The target is an SDR family oxidoreductase from Streptomyces.

Target sequence: MSEQRVVLVTGGGTGIGAATARVLRTAGHQVVISGRRPEPLRRVAEETGALAHPSDVADPEAVRELVEATATAYGRLDGVVLNAGIGRGGAVGDTTAEDWEELIRTNLTGPFLLLRAAGGQQMRQR

Starting nanobody, numbered sequentially along the chain: QVQLQQSGGGLVQAGGSLRLSCAASGRTFSNYLYGWFRQAPGKEREFVGGINLVWRTTTYADSVRGRFTISRDDAKATVYLQMNSLKPEDTAVYYCATTALVPVIYEPSFFNIWGQGTQVTVSS

Predicted complex (target, then binder):
Amino acid sequence: MSEQRVVLVTGGGTGIGAATARVLRTAGHQVVISGRRPEPLRRVAEETGALAHPSDVADPEAVRELVEATATAYGRLDGVVLNAGIGRGGAVGDTTAEDWEELIRTNLTGPFLLLRAAGGQQMRQR
Amino acid sequence: QVQLQQSGGGLVQAGGSLRLSCAASGRTFSNYLYGWFRQAPGKEREFVGGINLVWRTTTYADSVRGRFTISRDDAKATVYLQMNSLKPEDTAVYYCATTALVPVIYEPSFFNIWGQGTQVTVSS
């Protein structure tokens, strides 16, 4: 595959993230998967050969480590699939402050940190 | 960022034992996977063994299985390589390394933090 790409998939241990990792690996791309829970990541990694990063992507240090380790392993980072997220239905009054903070960290802070780090890495690749 | 400080190398006669230490200091770099590698003169760096703290597994290269043991002291943030029944072909510079990525196989290119290396020399 002369056009191999390196793609990071957040939330890559289950659901759509895991399916995305499988499709990308089958297409011959290199894949790094991330997520908070180690065991779902293990299963996808063993199945596909994707590299796993069991971490909270809302943690700035974890994001730096993920991007740096990816660049070391593969020399490039071509794309990020921002799949990680959590949802909580129901009325606003039923959402605790802790629930709200977690939603913001996972759904907004994490994606921002990843886009910032990945953008910096892609600039260095040029 | 994590820094790795190695110690414990030296000269030993064949059949002897050494214990290498790899102390992690500074900001914790996930501490998910630690590997030991070695490089003999004129050869490529090769995997010796590794410990995966996420999936709680220990893996050894065939050439050292049964003779080398990896352990960890969490209080000291230190990983050890106990080398027993040493042979002259074990002579090499030994490196510990860590990474935030958890691969199925241990390739040196997957590790981005390396210790400084320690010489192990086994005389016949």
């Amino acid at each position: 595959m002369s056009e191999q790409r390196v793609v990071l998939v957040t939330g890559g241990g289950t659901g759509i993230g895991a399916a995305t990792a499988r499709v990308l690996r089958t297409a011959g791309h290199q894949v790094v998967i991330s997520g908070r829970r180690p065991e779902p990541l293990r299963r996808v990694a063993e199945e596909t050969g994707a590299l796993a990063h069991p971490s909270d992507v809302a943690d700035p240090e974890a994001v730096r480590e993920l991007v740096e380790a990816t660049a070391t392993a593969y020399g490039r980072l071509d794309g990020v699939v921002l799949n990680a997220g959590i949802g909580r239905g129901g009325a606003v009054g039923d959402t605790t402050a802790e629930d709200w903070e977690e939603l913001i960290r996972t759904n907004l802070t994490g994606p921002f940190l990843l886009l910032r780090a990945a953008g910096g890495q892609q600039m260095r690749q040029r | 960022q994590v820094q790795l400080q190695q110690s414990g190398g030296g000269l030993v006669q064949a059949g002897g034992s050494l214990r290498l230490s790899c102390a992690a200091s500074g900001r914790t770099f996930s501490n998910y996977l630690y590997g030991w590698f070695r490089q003999a003169p004129g050869k490529e760096r090769e995997f010796v063994g590794g410990i995966n703290l996420v999936w709680r597994t220990t893996t050894y290269a065939d050439s050292v299985r049964g003779r080398f043991t990896i352990s960890r002291d969490d209080a000291k943030a230190t990983v050890y390589l106990q080398m027993n029944s040493l042979k002259p072909e074990d002579t090499a510079v030994y490196y510990c390394a860590t990474t935030a990525l958890v691969p199925v196989i241990y390739e040196p290119s997957f590790f981005n933090i390396w210790g400084q290396g320690t010489q192990v020399t086994v005389s016949s």

All structures and binding effects described here are computed predictions, not measurements.

## Design 1

The binder is altered by W55Y and L101I. Its Trp55, in CDR2, lies against target Pro38, Arg42 and Ala52 and hydrogen-bonds to the Pro38 backbone. Its Leu101, in CDR3, touches target Leu51, His53 and Ala69. The predicted grip loosens greatly, so the starting nanobody remains the working design. No reliable pose emerges, and either edit could be responsible.

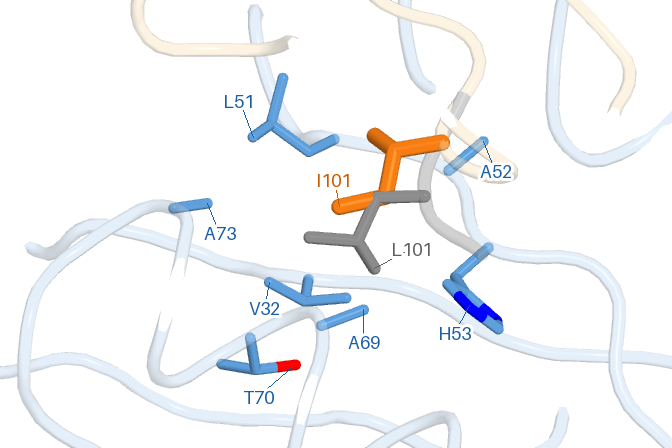
L101I beside target Leu51, His53 and Ala69, with the old side chain gray, the new one orange and target residues blue. Throughout, dashed lines are the polar contacts of just the one model drawn; some don't hold up in repeat predictions, and the text doesn't count them.

## Design 2

R27Y and T28Y change CDR1, where Arg27 forms a salt bridge with target Glu61 and Thr28 has no lasting contact. V102W replaces a CDR3 valine that pairs backbones with target Ala52 and touches Pro54. The predicted consequence is much weaker binding, and the edits are dropped. The binder's placement becomes uncertain, perhaps through crowding or loss of the salt bridge.

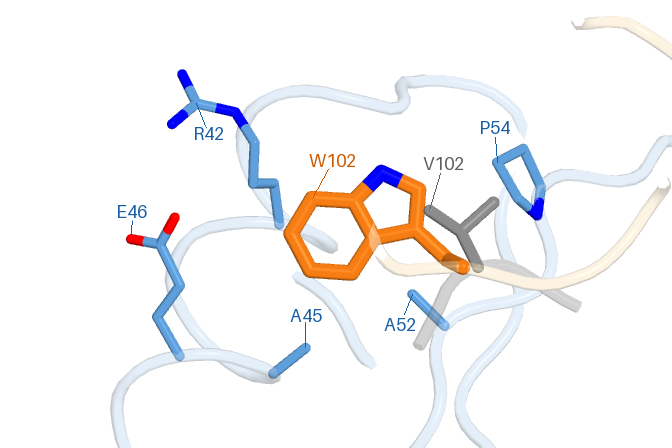
V102W near target Ala52 and Pro54.

## Design 3

L101Y alone replaces the leucine that meets target Leu51, His53 and Ala69. With it, the binder is expected to bind far less avidly, so leucine stays. There is no dependable pose, suggesting that tyrosine is too bulky or too polar here.

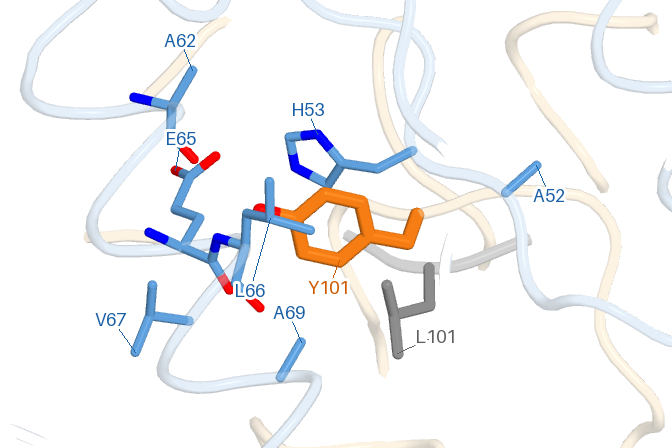
L101Y overlaid on the working design's pose, near target His53, Leu66 and Ala69.

## Design 4

L101F offers the same target patch a ring without the hydroxyl. With it in place, the modelled binder falls far short of the working design and is set aside. The pose is again unresolved, which implicates ring size or shape more than polarity.

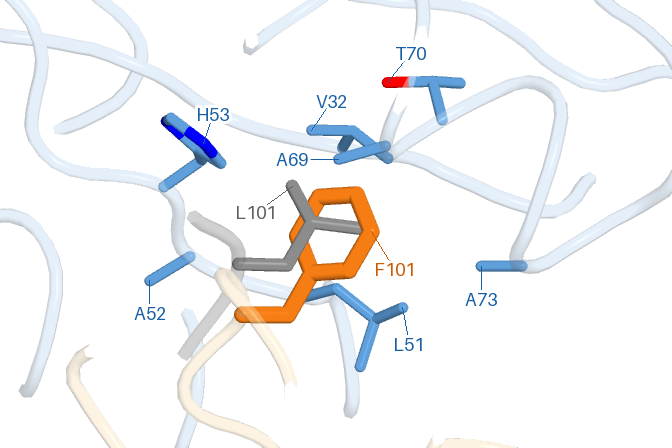
L101F among target Leu51, His53 and Ala69.

## Design 5

The edits are W55Q, removing the ring against target Pro38 and Arg42, and T99D, charging a CDR3 position that grazes target Ala69. The computed grip is much looser, and neither is kept. No clear pose remains; lost aromatic surface and a poorly accommodated charge are both plausible causes.

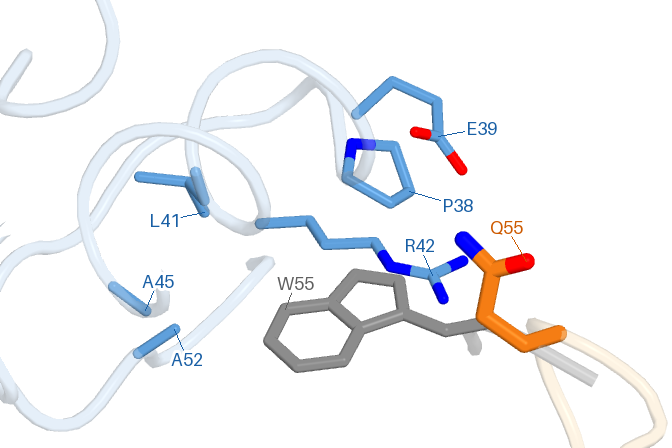
W55Q overlaid on the working design's pose, near target Pro38, Arg42 and Ala52.

## Design 6

R27M removes the charge paired with target Glu61, F29L changes a CDR1 residue without stable contacts, and L101I reshapes the side chain against target His53. Predicted binding weakens sharply, and the edits are discarded. The binder cannot be placed reliably. L101I is a recurring suspect, though it has not been isolated.

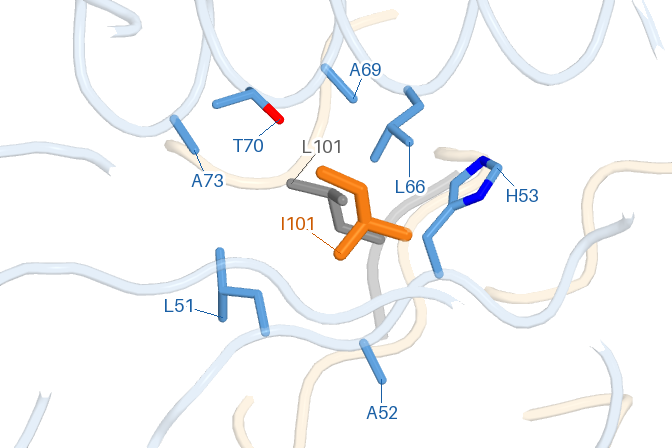
L101I overlaid on the working design's pose, near target Leu51, His53 and Ala69.

## Design 7

T28L changes a threonine with no regular partner, V102L enlarges the valine against target Pro54, and F110Y adds a hydroxyl to a CDR3 ring touching target Leu51 and Ala73. By prediction, the binder may well bind more avidly, and this becomes the working design.

Binder Leu102 keeps the backbone hydrogen bond to target Ala52 and now also rests against that residue. Leu28 grazes target Glu65, while Tyr110 retains target Leu51 but loses Ala73. Elsewhere, Leu101 reaches target Val32 and Asn112 leaves target Ala69. Fuller nonpolar packing may explain the gain, but no single edit can be credited.

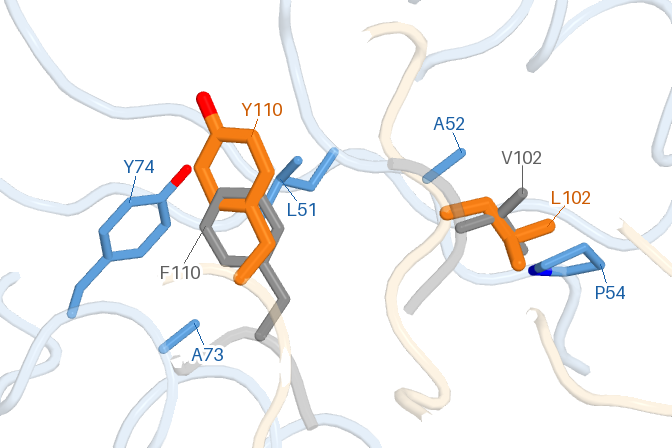
V102L and F110Y with target Leu51, Ala52, Pro54, Ala73 and Tyr74.

## Design 8

V54E charges a CDR2 position touching target Pro38 and Pro54, W55Y shrinks the ring against target Arg42, and P103T replaces a CDR3 proline on target Leu51. With these in place, the modelled binder greatly underperforms the working design, which stands. No credible pose appears. A charge between two nonpolar prolines is one possible cost.

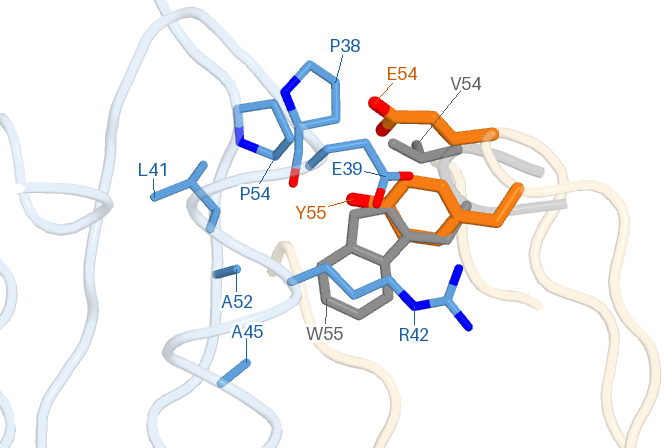
W55Y and V54E overlaid on the working design's pose, near target Pro38, Arg42 and Pro54.

## Design 9

W55G removes the side chain covering target Pro38 and Arg42, while L102V shortens the one against target Ala52 and Pro54. The predicted grip slackens greatly, and both are dropped. The pose is uncertain. Since the starting binder accommodates Val102, losing tryptophan is the likelier cause.

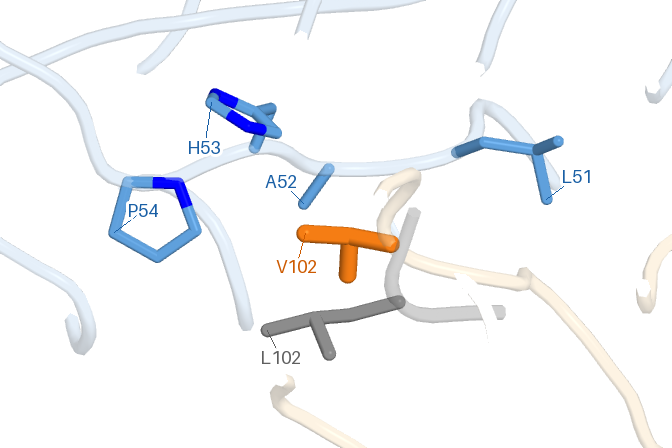
L102V overlaid on the working design's pose, near target Ala52 and Pro54.

## Design 10

T57D puts an acid in CDR2, where threonine only brushes target Arg42. The computed consequence is roughly preserved binding, and the working design is unchanged. Binder Asp57 forms a salt bridge with Arg42, whose benefit may be offset by the cost of taking both charges partly out of water.

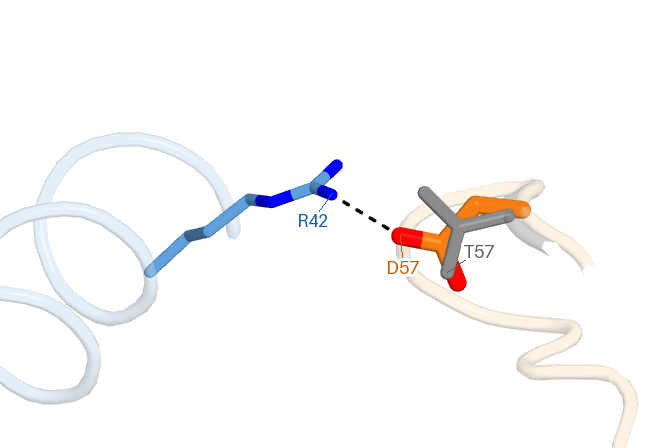
T57D beside target Arg42.

## Design 11

Y32V removes a CDR1 tyrosine now hydrogen-bonded to target Glu65. In CDR3, A100I enlarges an alanine against that glutamate, and N112D charges a position touching target Thr72. The binder is expected to bind far less avidly, so none is kept. Without a settled pose, crowding near Glu65 is only one possible explanation.

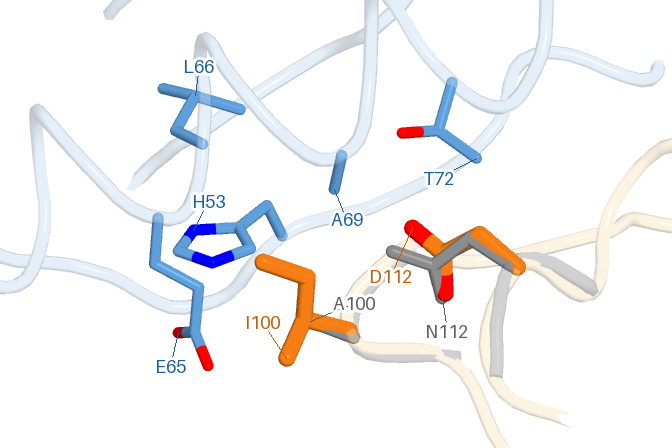
A100I and N112D overlaid on the working design's pose, near target Glu65, Ala69 and Thr72.

## Design 12

L33T changes a CDR1 residue with no persistent target contact. With it in place, the modelled binder appears to outbind the working design and replaces it. Thr33 also stays off the target, but binder Trp55 gains target Ala45 while Leu101 loses target Val32. The effect is probably indirect, perhaps through loop positioning.

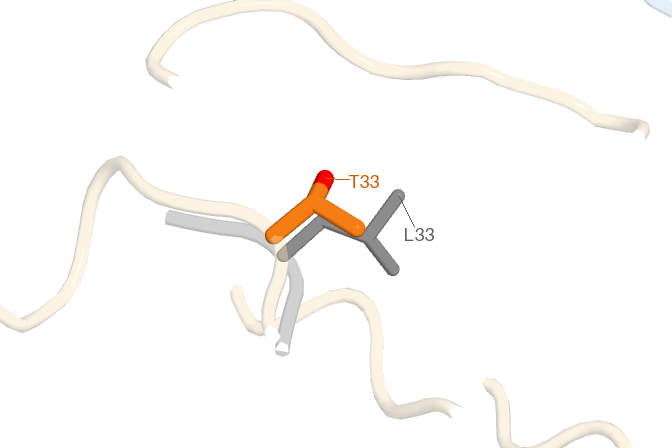
L33T, with no target residue close enough to draw.

## Design 13

N112G deletes the side chain resting on target Thr72. The predicted grip tightens, and the edit is carried forward. Gly112 only skims Thr72, and binder Tyr32 trades its hydrogen bond to target Glu65 for contact with Pro54. Glycine may let CDR3 settle more comfortably, though the contacts give no clear explanation.

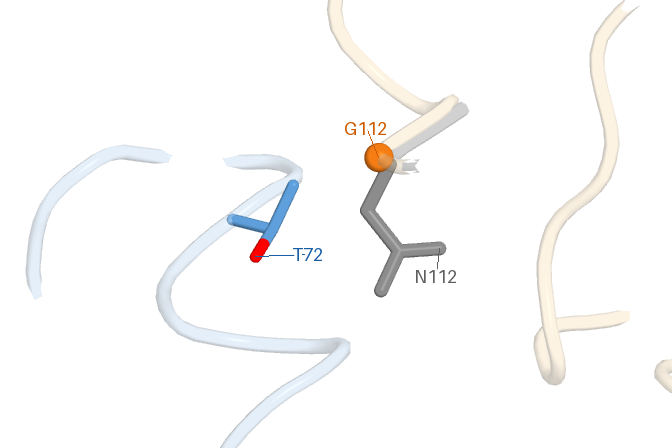
N112G beside target Thr72.

## Design 14

Y32R replaces the ring on target Pro54, L102I reshapes the side chain against target Ala52 and Pro54, and S109T changes a CDR3 serine grazing target Thr72 and Ala73. Predicted binding is about the same, so the edits are not adopted. Binder Arg32 forms a salt bridge with target Glu65, while Ile102 and Thr109 retain their predecessors' contacts, suggesting tolerance of conservative changes at those two positions.

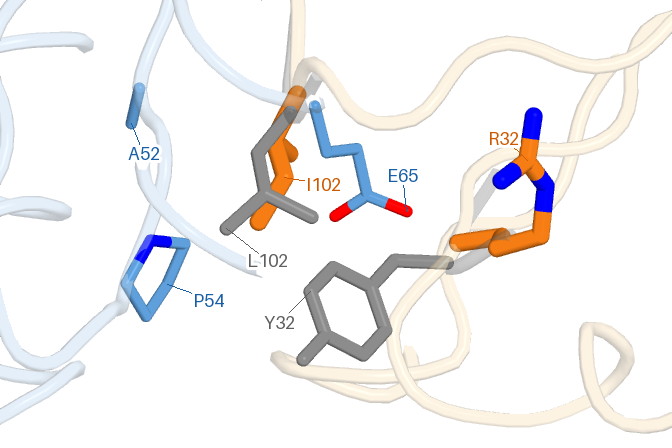
L102I and Y32R with target Ala52, Pro54 and Glu65.

## Design 15

V54M lengthens the side chain on target Pro38 and Pro54, and G112H adds bulk near target Thr72. W55V removes a ring now touching target Pro38, Leu41, Arg42, Ala45 and Ala52. The binder is predicted to bind far less avidly, and the edits are discarded. As in the earlier designs lacking Trp55, no trustworthy pose emerges, suggesting that its broad ring matters.

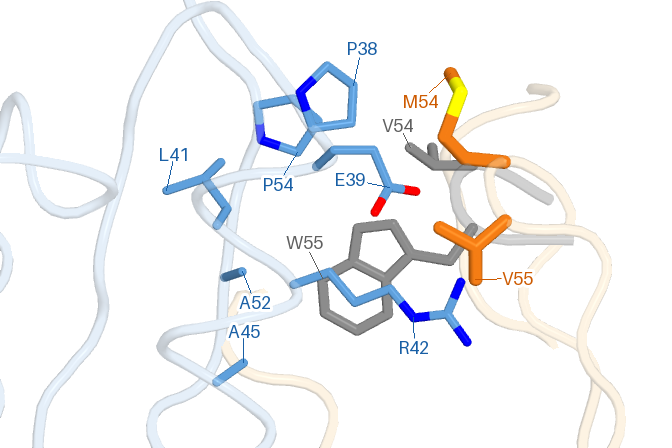
W55V and V54M overlaid on the working design's pose, near target Pro38, Arg42 and Pro54.

## Design 16

T57D again replaces the threonine brushing target Arg42, now with E107K, a charge reversal at a CDR3 position without stable contacts. With both in place, the modelled binder outbinds the working design and succeeds it.

The salt bridge from Asp57 to target Arg42 forms again. Binder Trp55 gains a backbone hydrogen bond with Arg42, and Tyr32 leaves target Pro54 to touch and hydrogen-bond to Glu65. Since T57D alone made little difference earlier, Lys107 may contribute through longer-range electrostatics, although it has no lasting partner.

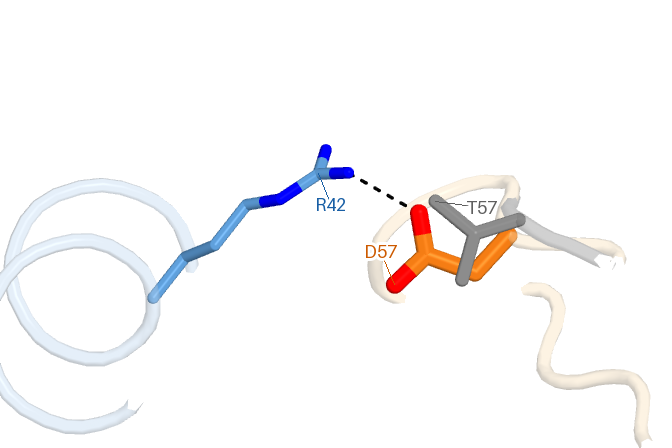
T57D next to target Arg42.

## Design 17

L101Q and L102Q make polar the leucines that cover target Leu51 through Pro54, along with Ala69. The computed grip loosens greatly, so both leucines stay.

Binder Gln101 hydrogen-bonds to target His53 and Thr70 and touches Val32, but loses Leu51. Gln102 keeps the old contacts, while binder Tyr32, Val54 and Trp55 each lose some packing. The new hydrogen bonds probably cannot repay the cost of burying polar amides.

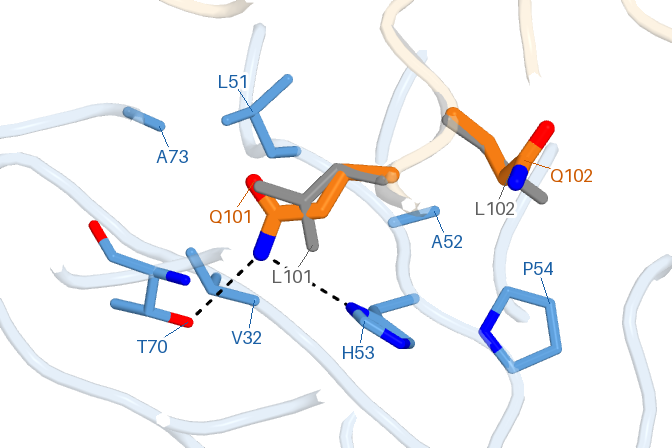
L101Q and L102Q with target Leu51, Ala52, His53, Pro54 and Thr70.

## Design 18

D57T removes the acid paired with target Arg42. The predicted consequence is essentially preserved binding, and the working design keeps Asp57. Thr57 makes only glancing contact with Arg42, so the salt bridge again seems to add little. This points to E107K as the likelier source of the gain in design 16.

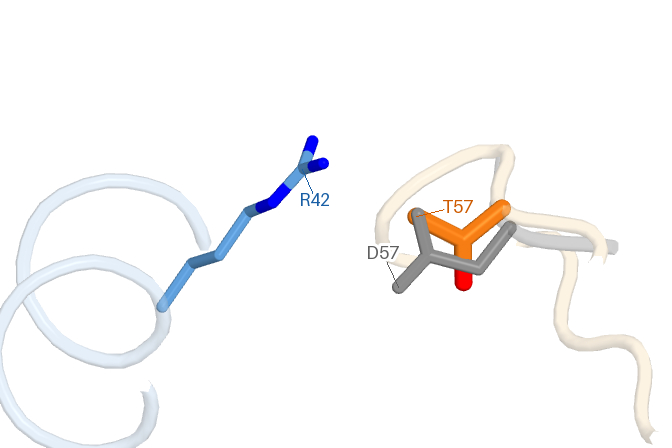
D57T beside target Arg42.

## What the predictions favor

Design 16 is the best overall, with far stronger predicted binding than the start and a confidently modelled interface. It carries T28L, L33T, T57D, V102L, E107K, F110Y and N112G.

Final sequence: QVQLQQSGGGLVQAGGSLRLSCAASGRLFSNYTYGWFRQAPGKEREFVGGINLVWRDTTYADSVRGRFTISRDDAKATVYLQMNSLKPEDTAVYYCATTALLPVIYKPSYFGIWGQGTQVTVSS

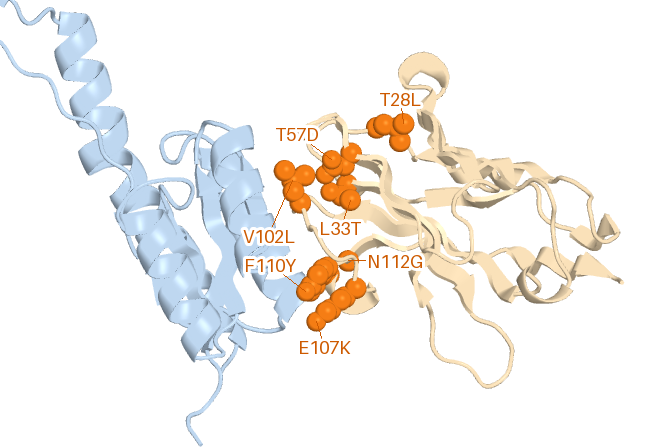
The final complex, with the target pale blue, the binder pale orange and side chains that differ from the start as orange spheres.

The predictions favor a nonpolar core around the target strand from Leu51 to Pro54. Binder position 101 prefers leucine, and position 102 suits leucine or isoleucine, with its backbone paired to target Ala52. Binder Trp55 appears to anchor the neighboring helix at target Pro38, Arg42 and Ala45, although it was only ever replaced alongside other edits.

Around this core, the favored binder keeps compact Val54 and Ala100, an aromatic ring at position 110 against target Leu51, and hydrogen bonds from Asn31 and Tyr32 to target Glu65. Thr33, Gly112 and probably Lys107 improve predicted binding with little direct contact.

The predictions argue against aromatic rings at binder position 101, making 101 and 102 polar together, and shrinking Trp55. They also caution against assuming that an added salt bridge or hydrogen bond brings a gain.